Reshaping a nanobody against an Acinetobacter rudis thioesterase domain

The surface this nanobody covered was a patch of beta strands and loops on a thioesterase domain-containing protein from Acinetobacter rudis. It offered small hydrophobic side chains, several histidines and a few acidic residues. All structures and outcomes here came from a structure prediction model, and real binding could differ.

Target sequence: MFDLKQLPPIHYFLHGHELNWDTKTRVLKVNYVATQAMCNPRGHIEGGMLCAMLDDTMGILAALNQAERPATTVNLHMDFYRPCQIGVVHCIASFRKEGRKILNLHSEAWQDEKMIASVDAAFLLL

Starting nanobody: QVQLVESGGGLVQPGGSLRLSCVASGFTSKTDDANWFRQAPGKEREFVAGVVFSIDFDYYADSVKGRFTVSRDDAKNTVYLQMNSLKPEDTGVYYCKRYWYDRIRFLWGQGTQVTVSS

Co-folded model of the target and the binder:
């Protein structure tokens, strides 16, 4: 049974906060903090750390599926558009399709009103 | 009307201290994040420090870690930047940035000048 008040440890490790679940639009928003510890040698946030933020957001959304069944990640495809900077990262996730066995999700990371990355993913309903 | 007003800047000698304030006023401000940025002459605005109120988490650029501390007074809707051991390279205009409750929109203050000079 999924509880929005008891999120996985990875959510808190990424400094997840201000979770917003819009039941009408079925859009989930979560903020994270990209910290200095997540940087590559050029001073930009590692792409894998940003991917973890989007995967966490999508994992929470997948758990909110209409069938109320557990879901597990099948694949993720991520595109990077801009470097992620230290500071707040705004993550948004939505369903592209809620099938009987497969959930197709889309998510986006935003900083300062610019999209910095996006992910398309498939989740299997268990 | 929502506003961010920075204060506390000034001229200080190397090794000195200043405390900046960022007061949010107006209609209900539902922000969970506040940041400090600075801009030196001829350079781009750069991140200095941040805080997330709901999880009591503060974080810093490496150049200021150990010297600067962010704090808050929720009753006054104010965020502070305590700057110790100031160096000439800390000179610039310091800006407060706070995000609106929809988490995409944000506000900048007008900035406060900090000058560190012998």
């Amino acid at each position: 049974m999924f509880d929005l008040k008891q999120l996985p440890p990875i959510h808190y490790f990424l400094h997840g906060h201000e979770l917003n679940w819009d039941t009408k639009t079925r859009v989930l928003k979560v903020n994270y903090v990209a910290t200095q510890a997540m940087c590559n040698p050029r001073g930009h946030i590692e792409g894998g750390m940003l991917c973890a933020m989007l995967d966490d957001t999508m994992g929470i959304l997948a758990a909110l599926n209409q069938a109320e069944r557990p879901a597990t990640t099948v694949n993720l495809h991520m595109d990077f558009y801009r470097p992620c900077q230290i500071g707040v990262v705004h993550c948004i996730a939505s369903f592209r399709k809620e099938g009987r066995k497969i959930l197709n999700l889309h998510s986006e990371a935003w900083q300062d009103e610019k999209m910095i990355a996006s992910v398309d993913a498939a989740f299997l309903l268990l | 009307q929502v506003q961010l007003v920075e204060s506390g800047g000034g001229l200080v000698q190397p090794g000195g201290s200043l405390r900046l304030s960022c007061v949010a006023s107006g209609f209900t401000s539902k922000t969970d994040d506040a940041n400090w940025f600075r801009q030196a002459p001829g350079k781009e605005r750069e991140f200095v420090a941040g805080v997330v109120f709901s999880i009591d988490f503060d974080y810093y650029a490496d150049s200021v870690k150990g010297r600067f501390t962010v704090s808050r007074d929720d009753a006054k809707n104010t965020v502070y930047l305590q700057m110790n051991s100031l160096k000439p390279e800390d000179t610039g205009v310091y800006y407060c940035k706070r995000y609106w409750y929809d988490r995409i929109r944000f506000l900048w203050g007008q900035g406060t000048q900090v000058t560190v000079s012998s």

Numbering runs sequentially along each chain, not by an antibody scheme. At the start, the binder's CDR1 sat against target H17 and E18, CDR2 spread across H15, V33, T35 and I86, and CDR3 reached E18, H90, D112 and E113. A script chose edits to the binder, and each round was compared with the reference, the best design up to that point.

Round 1. D58->I in CDR2 came with Y101->L and D102->K in CDR3. None of the old residues had a steady contact with the target. The modelled interaction got much weaker, with no reliable placement of the nanobody, and the edits were dropped. Lost contacts could not explain this, though a change in loop shape might.

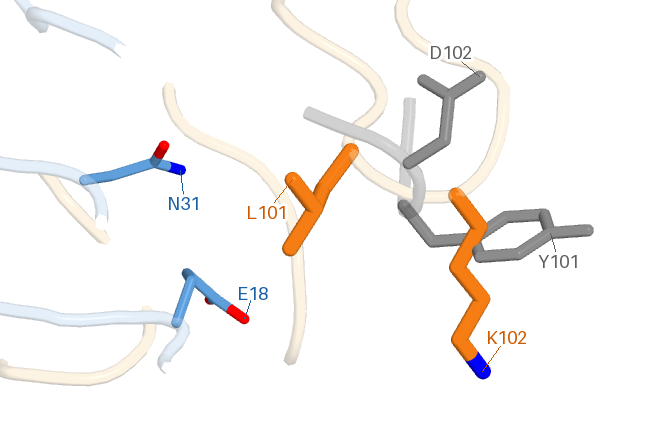
Y101->L and D102->K near target E18 and N31, with old side chains gray, new ones orange and target residues blue. Here and below, any dashes link polar atoms that lie close in one sampled model; a bond that most other predictions lack is treated as absent in the text.

Round 2. The edits were D33->Y and N35->D in CDR1 and Y59->A in CDR2. D33 had hydrogen-bonded to target H17 and touched V88, N35 had grazed V88, and Y59 had covered V33, I86 and G87. Predicted affinity fell sharply, and no convincing complex emerged. Removing the Y59 ring plausibly uncovered a hydrophobic patch, although either CDR1 edit could have contributed.

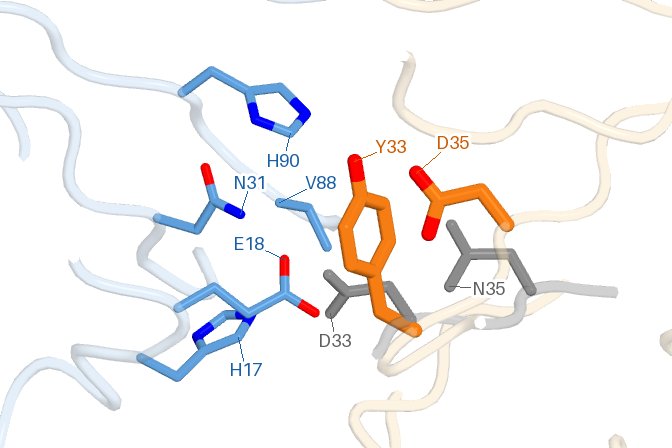
D33->Y and N35->D beside target H17, E18, N31, V88 and H90.

Round 3. D32->Y in CDR1 was paired with I104->P in CDR3. D32 had lain against target H17 and E18, with a backbone hydrogen bond to E18 but also its charge close by. I104 had only brushed E113. The modelled interaction got stronger, and this became the reference. Neither new residue made a steady contact, but binder S54 gained a hydrogen bond to target E18 and I55 reached H17, while some packing on H17, V88 and E113 was lost. Relief of repulsion from E18 was a likely reason, though the proline may also have helped by stiffening CDR3.

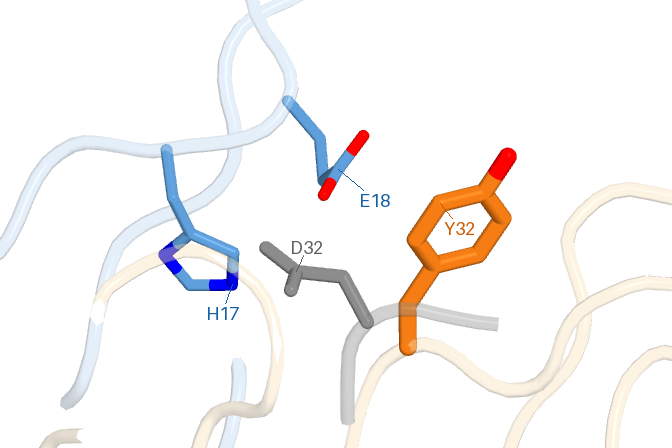
D32->Y with target H17 and E18.

Round 4. Y59->W, Y101->R and F106->H were tried together. In the new reference, Y59 covered target V33, T35, I86 and G87, Y101 touched E18, and CDR3's F106 rested on D112. The set was expected to reduce affinity greatly, and the model could not settle on a pose. Tryptophan may have been too bulky for the tyrosine's site, but its effect was not isolated.

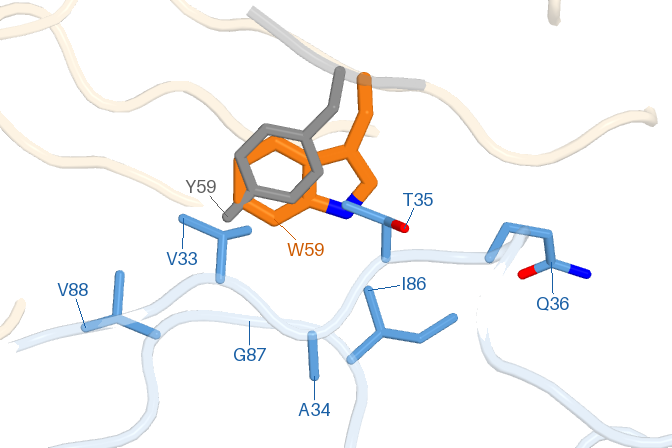
Y59->W among target V33, T35, I86, G87 and their neighbors.

Round 5. Y59->R joined two CDR3 edits, Y99->S and Y101->D. Y59 had sat on its hydrophobic patch, Y99 had lightly touched target H90 and D112, and Y101 had leaned on E18. The modelled interaction became far weaker and lacked a dependable pose. A charge on the hydrophobic patch and an acid beside target E18 were both plausible liabilities.

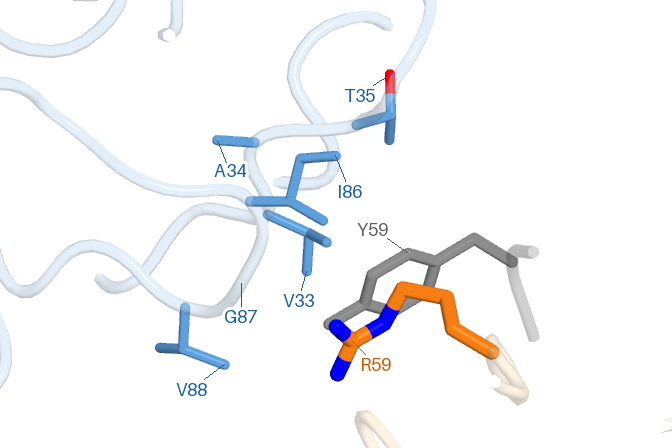
Y59->R over target V33, T35, I86 and G87.

Round 6. I55->V in CDR2 accompanied Y59->L and F106->H. I55 had contacted target H15 and H17, Y59 the patch around V33 and I86, and F106 D112. A large drop in predicted affinity followed, with no trustworthy complex. Valine and leucine were still hydrophobic, so reach and shape may have mattered as much as greasiness.

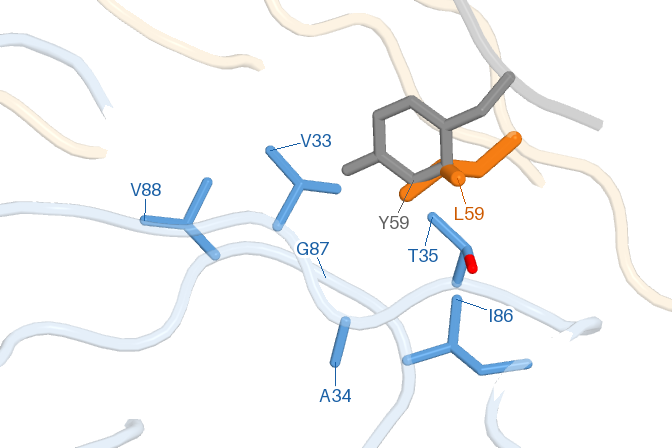
Y59->L facing target V33, T35, I86 and G87.

Round 7. This round combined F57->Y in CDR2 with D58->I and Y101->L. F57 had lain across target H15, V33 and T35, D58 had no steady partner, and Y101 had touched E18. The modelled interaction weakened greatly and its geometry became uncertain. The added hydroxyl might have fitted poorly at 57, but D58->I and Y101->L had also shared the loss in round 1.

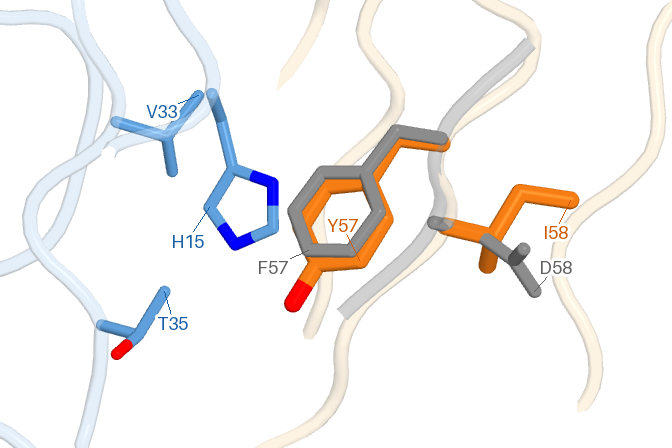
F57->Y and D58->I near target H15, V33 and T35.

Round 8. F57->L, Y59->A and F106->T replaced three aromatic rings. The first two had covered the target from H15 across V33 to I86, and the third had met D112. These edits were expected to cut affinity severely, and no clear binding mode remained. The smaller side chains probably left too little surface to hold the nanobody in place.

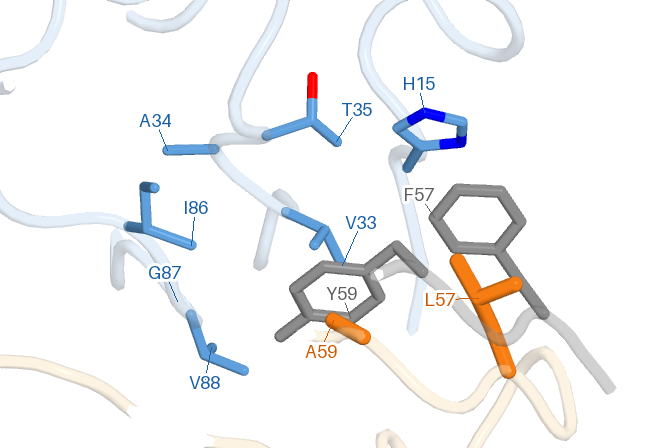
Y59->A and F57->L with target H15, V33, T35, I86 and nearby residues.

Round 9. Y59->R was combined with Y101->F and F106->Y, at positions that had touched the target's V33 and I86 patch, E18 and D112, respectively. The modelled interaction was much weaker, again without a reliable pose. The CDR3 edits only removed or added a hydroxyl, which made the arginine the likeliest cause.

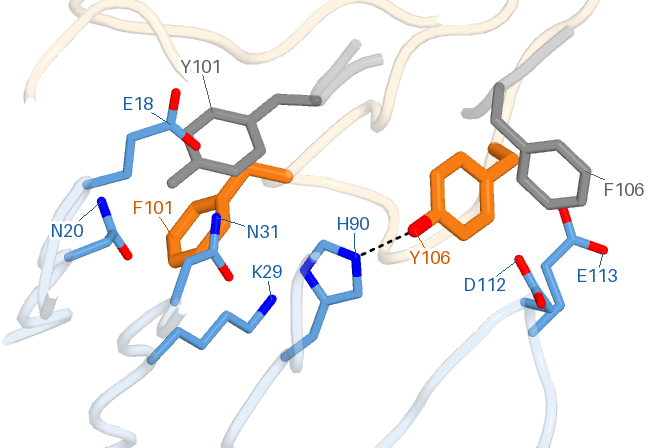
Y101->F and F106->Y with target residues including E18, H90, D112 and E113.

Round 10. V52->I in CDR2 came with Y99->F. V52 had rested against target H17, while Y99 had just reached H90 and D112. Modest as the edits were, predicted affinity dropped steeply and the model found no firm placement. There may have been little spare room beside H17, or position 99 may have needed a polar tip.

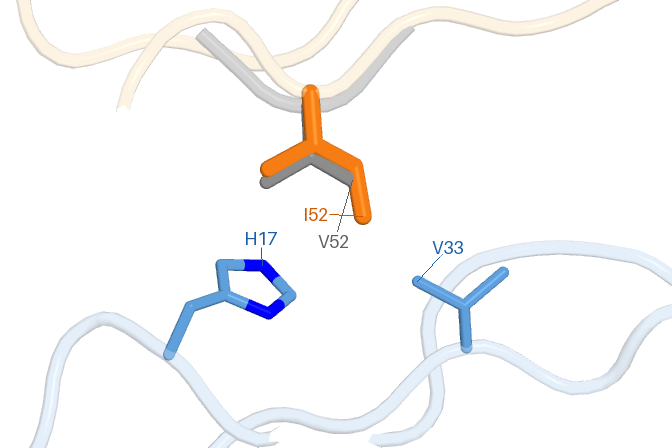
V52->I next to target H17 and V33.

Round 11. The edits were D33->S, V52->F and Y101->Q. D33 had hydrogen-bonded to target H17 and touched V88, V52 had also met H17, and Y101 had contacted E18. The modelled interaction got far weaker, leaving no credible pose. As in round 10, a larger residue at 52 may have crowded H17, though neither round tested that alone.

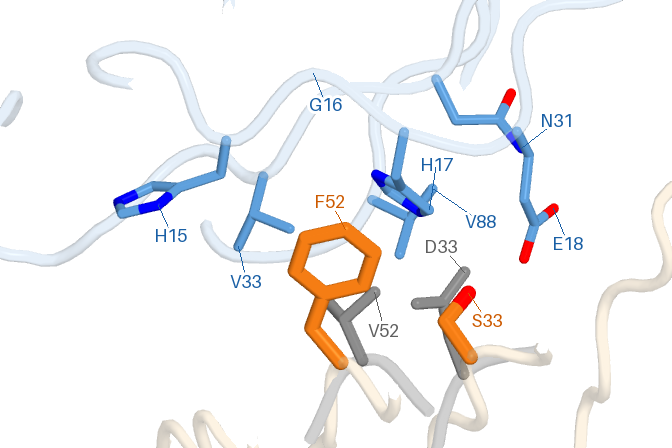
V52->F and D33->S near target H15, H17, E18, V33 and V88.

Round 12. Y101->L, R103->S and F106->Y all fell in CDR3. Y101 had touched target E18 and F106 D112, while R103 had no steady contact in the reference. The combination was expected to enhance affinity and was carried forward. L101 and Y106 kept the old contacts, and S103 made none. Binder Y32 now lay against target H17 and hydrogen-bonded to H17 and N31, although I55 lost H15 and R105 lost E113. The gain may thus have been indirect, through better seating of CDR1. Y101->L and F106->Y were evidently tolerable in this company.

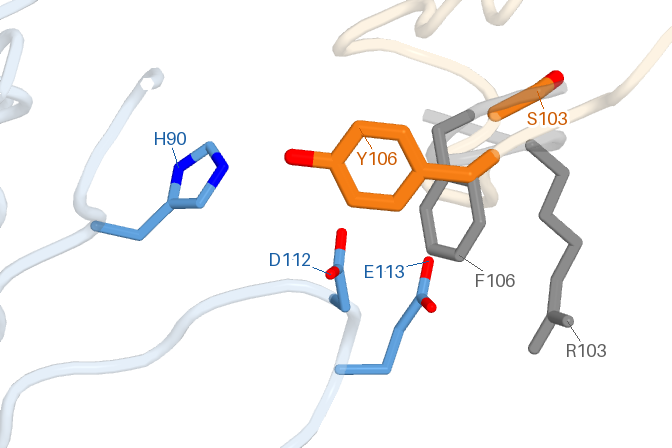
F106->Y and R103->S by target H90, D112 and E113.

Round 13. Y59->M, L101->Y and Y106->E were tested next. Y59 had covered target V33, I86 and G87, L101 had touched E18, and Y106 had rested on D112. Predicted affinity was greatly reduced, and the nanobody had no settled position. Flexible methionine may have been a poor substitute for a flat ring, and glutamate at 106 could have repelled target D112.

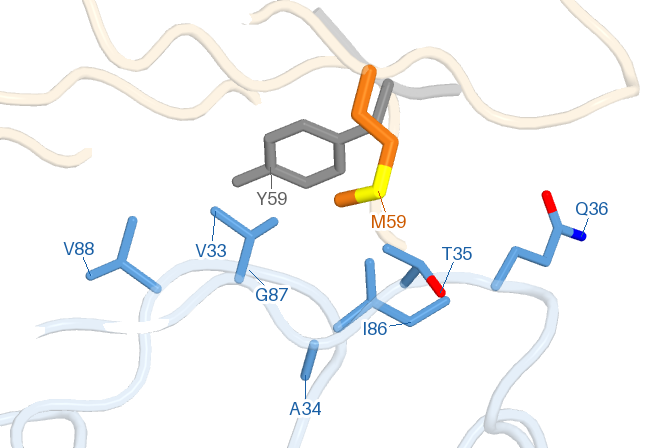
Y59->M amid target V33, T35, I86, G87 and their neighbors.

Round 14. Y32->H and D33->W changed adjacent CDR1 residues. Y32 had hydrogen-bonded to target H17 and N31 and touched H17, E18 and V88, while D33 had touched V88. The modelled interaction got weaker, so the reference stayed. H32 contacted H17, E18 and N31 without either hydrogen bond, and W33 still touched only V88. Binder R105 gained a salt bridge to target E113, but L101 lost E18. Histidine was probably too short to replace the tyrosine's bonds.

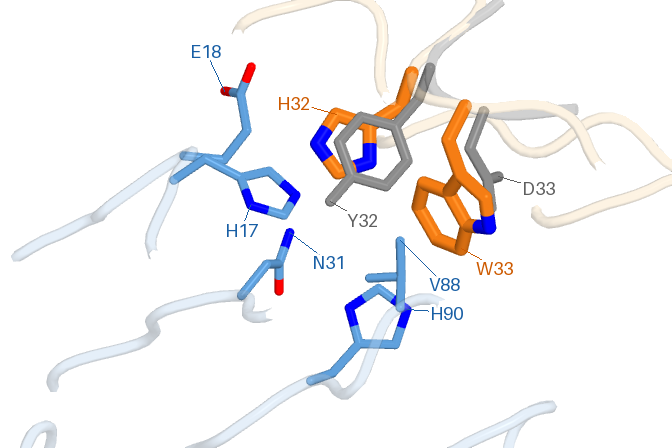
Y32->H and D33->W against target H17, E18, N31, V88 and H90.

Round 15. D33->A, Y99->E and D102->K were introduced together. D33 had touched target V88, Y99 had leaned on H90, and D102 had no steady partner. The modelled interaction became much stronger, and the design took over as the reference. E99 hydrogen-bonded to target H90 despite sitting near the like charge of D112. A33 only grazed V88, and K102 made no steady contact. Binder Y59 regained target T35, R105 touched E113, and framework D62 traded packing on Q36 for a backbone hydrogen bond. The new bond to H90, removal of an acid beside hydrophobic V88 and a less negative binder could all have helped.

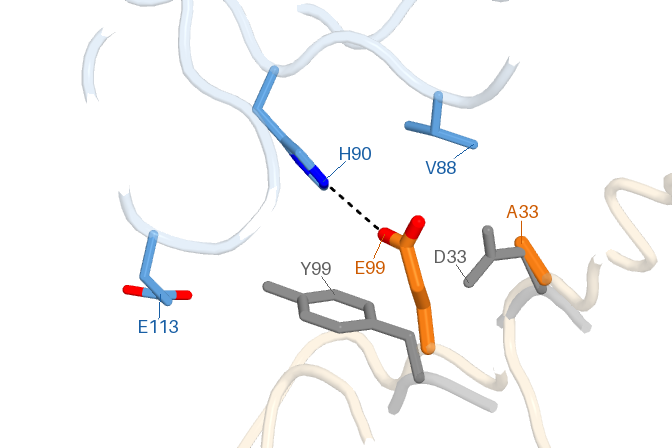
Y99->E and D33->A with target V88, H90 and E113.

Round 16. T31->D in CDR1 was paired with W100->D in CDR3, neither old residue having a steady target contact. The pair was expected to reduce affinity and was not kept. D31 found no partner. D100 and L101 made backbone hydrogen bonds to target H90 and N31, respectively, and P104 reached H90, but binder Y32 lost its hold on H17 and E18. The loops seemed to have shifted at the expense of a more valuable contact, and extra negative charge may have added to the cost.

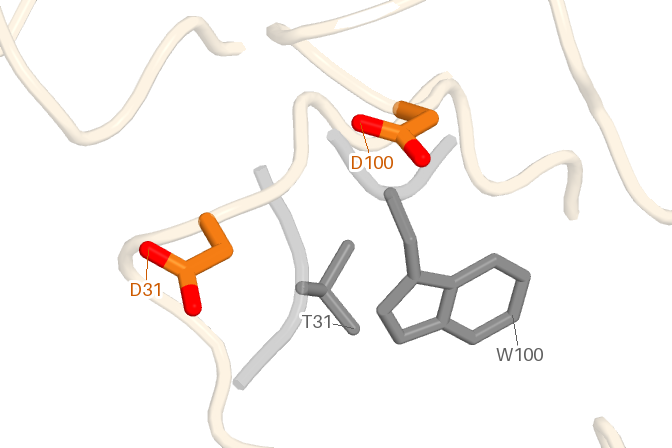
W100->D and T31->D, with no target residue close enough to be drawn.

Round 17. Y32->I came with F57->V. Y32 had bonded to target H17 and N31 and touched E18 and V88, while F57 had spanned H15, V33 and T35. The modelled interaction got far weaker. I32 kept only V88, and V57 only H15. Binder K30 gained a salt bridge to target E18 and I55 regained H15, but Y59 lost T35 and D62 lost its hydrogen bond to Q36. The short branched side chains apparently could not match the reach of the rings.

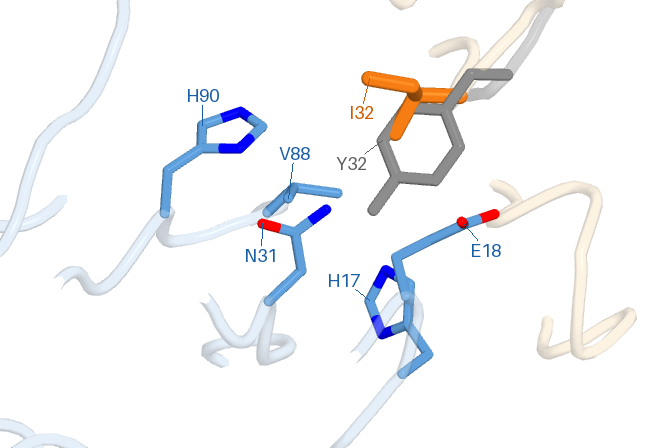
Y32->I near target H17, E18, N31, V88 and H90.

The best design was the one from round 15, with a confidently modelled interface and far stronger predicted binding than the start. It carried D32->Y, D33->A, Y99->E, Y101->L, D102->K, R103->S, I104->P and F106->Y.

Final nanobody: QVQLVESGGGLVQPGGSLRLSCVASGFTSKTYAANWFRQAPGKEREFVAGVVFSIDFDYYADSVKGRFTVSRDDAKNTVYLQMNSLKPEDTGVYYCKREWLKSPRYLWGQGTQVTVSS

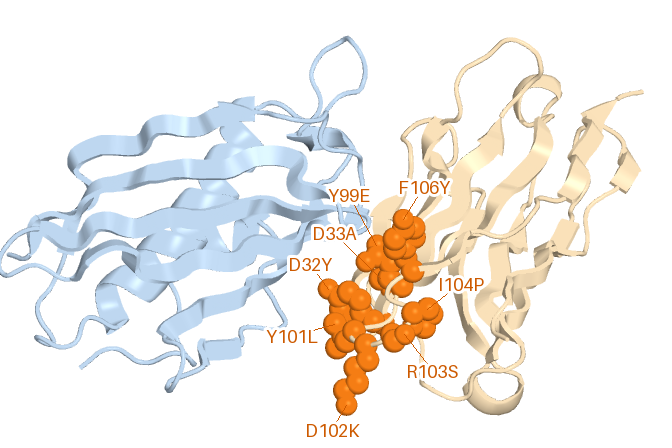
The final complex, with the target pale blue, the binder pale orange and side chains that differ from the start as orange spheres.

Since edits always came in groups, the lessons for single positions are inferences. The predictions favored aromatic cover of the target's hydrophobic patch, with binder F57 across H15, V33 and T35, Y59 across V33, T35, I86 and G87, and framework F47 on I86. Every design that replaced F57 or Y59 had much weaker predicted binding.

Around target H17 and E18, they favored tyrosine at binder position 32, long enough to hydrogen-bond to H17 and N31. Compact V52 and I55 lay against H17, S54 bonded to E18, and a small neutral residue at 33 suited the spot beside V88.

At the other edge, they favored a polar partner for target H90, here E99, and positive side chains for the acidic pair, with K97 on D112 and R105 on E113. An aromatic at 106 rested on both acids, its tyrosine form also bonding to the D112 backbone.

The predictions argued against replacing the rings at 57 and 59, shortening residue 32, enlarging residue 52 or losing the aromatic at 106. They also argued against adding acids to the binder's loops unless, like E99, they had a good partner waiting.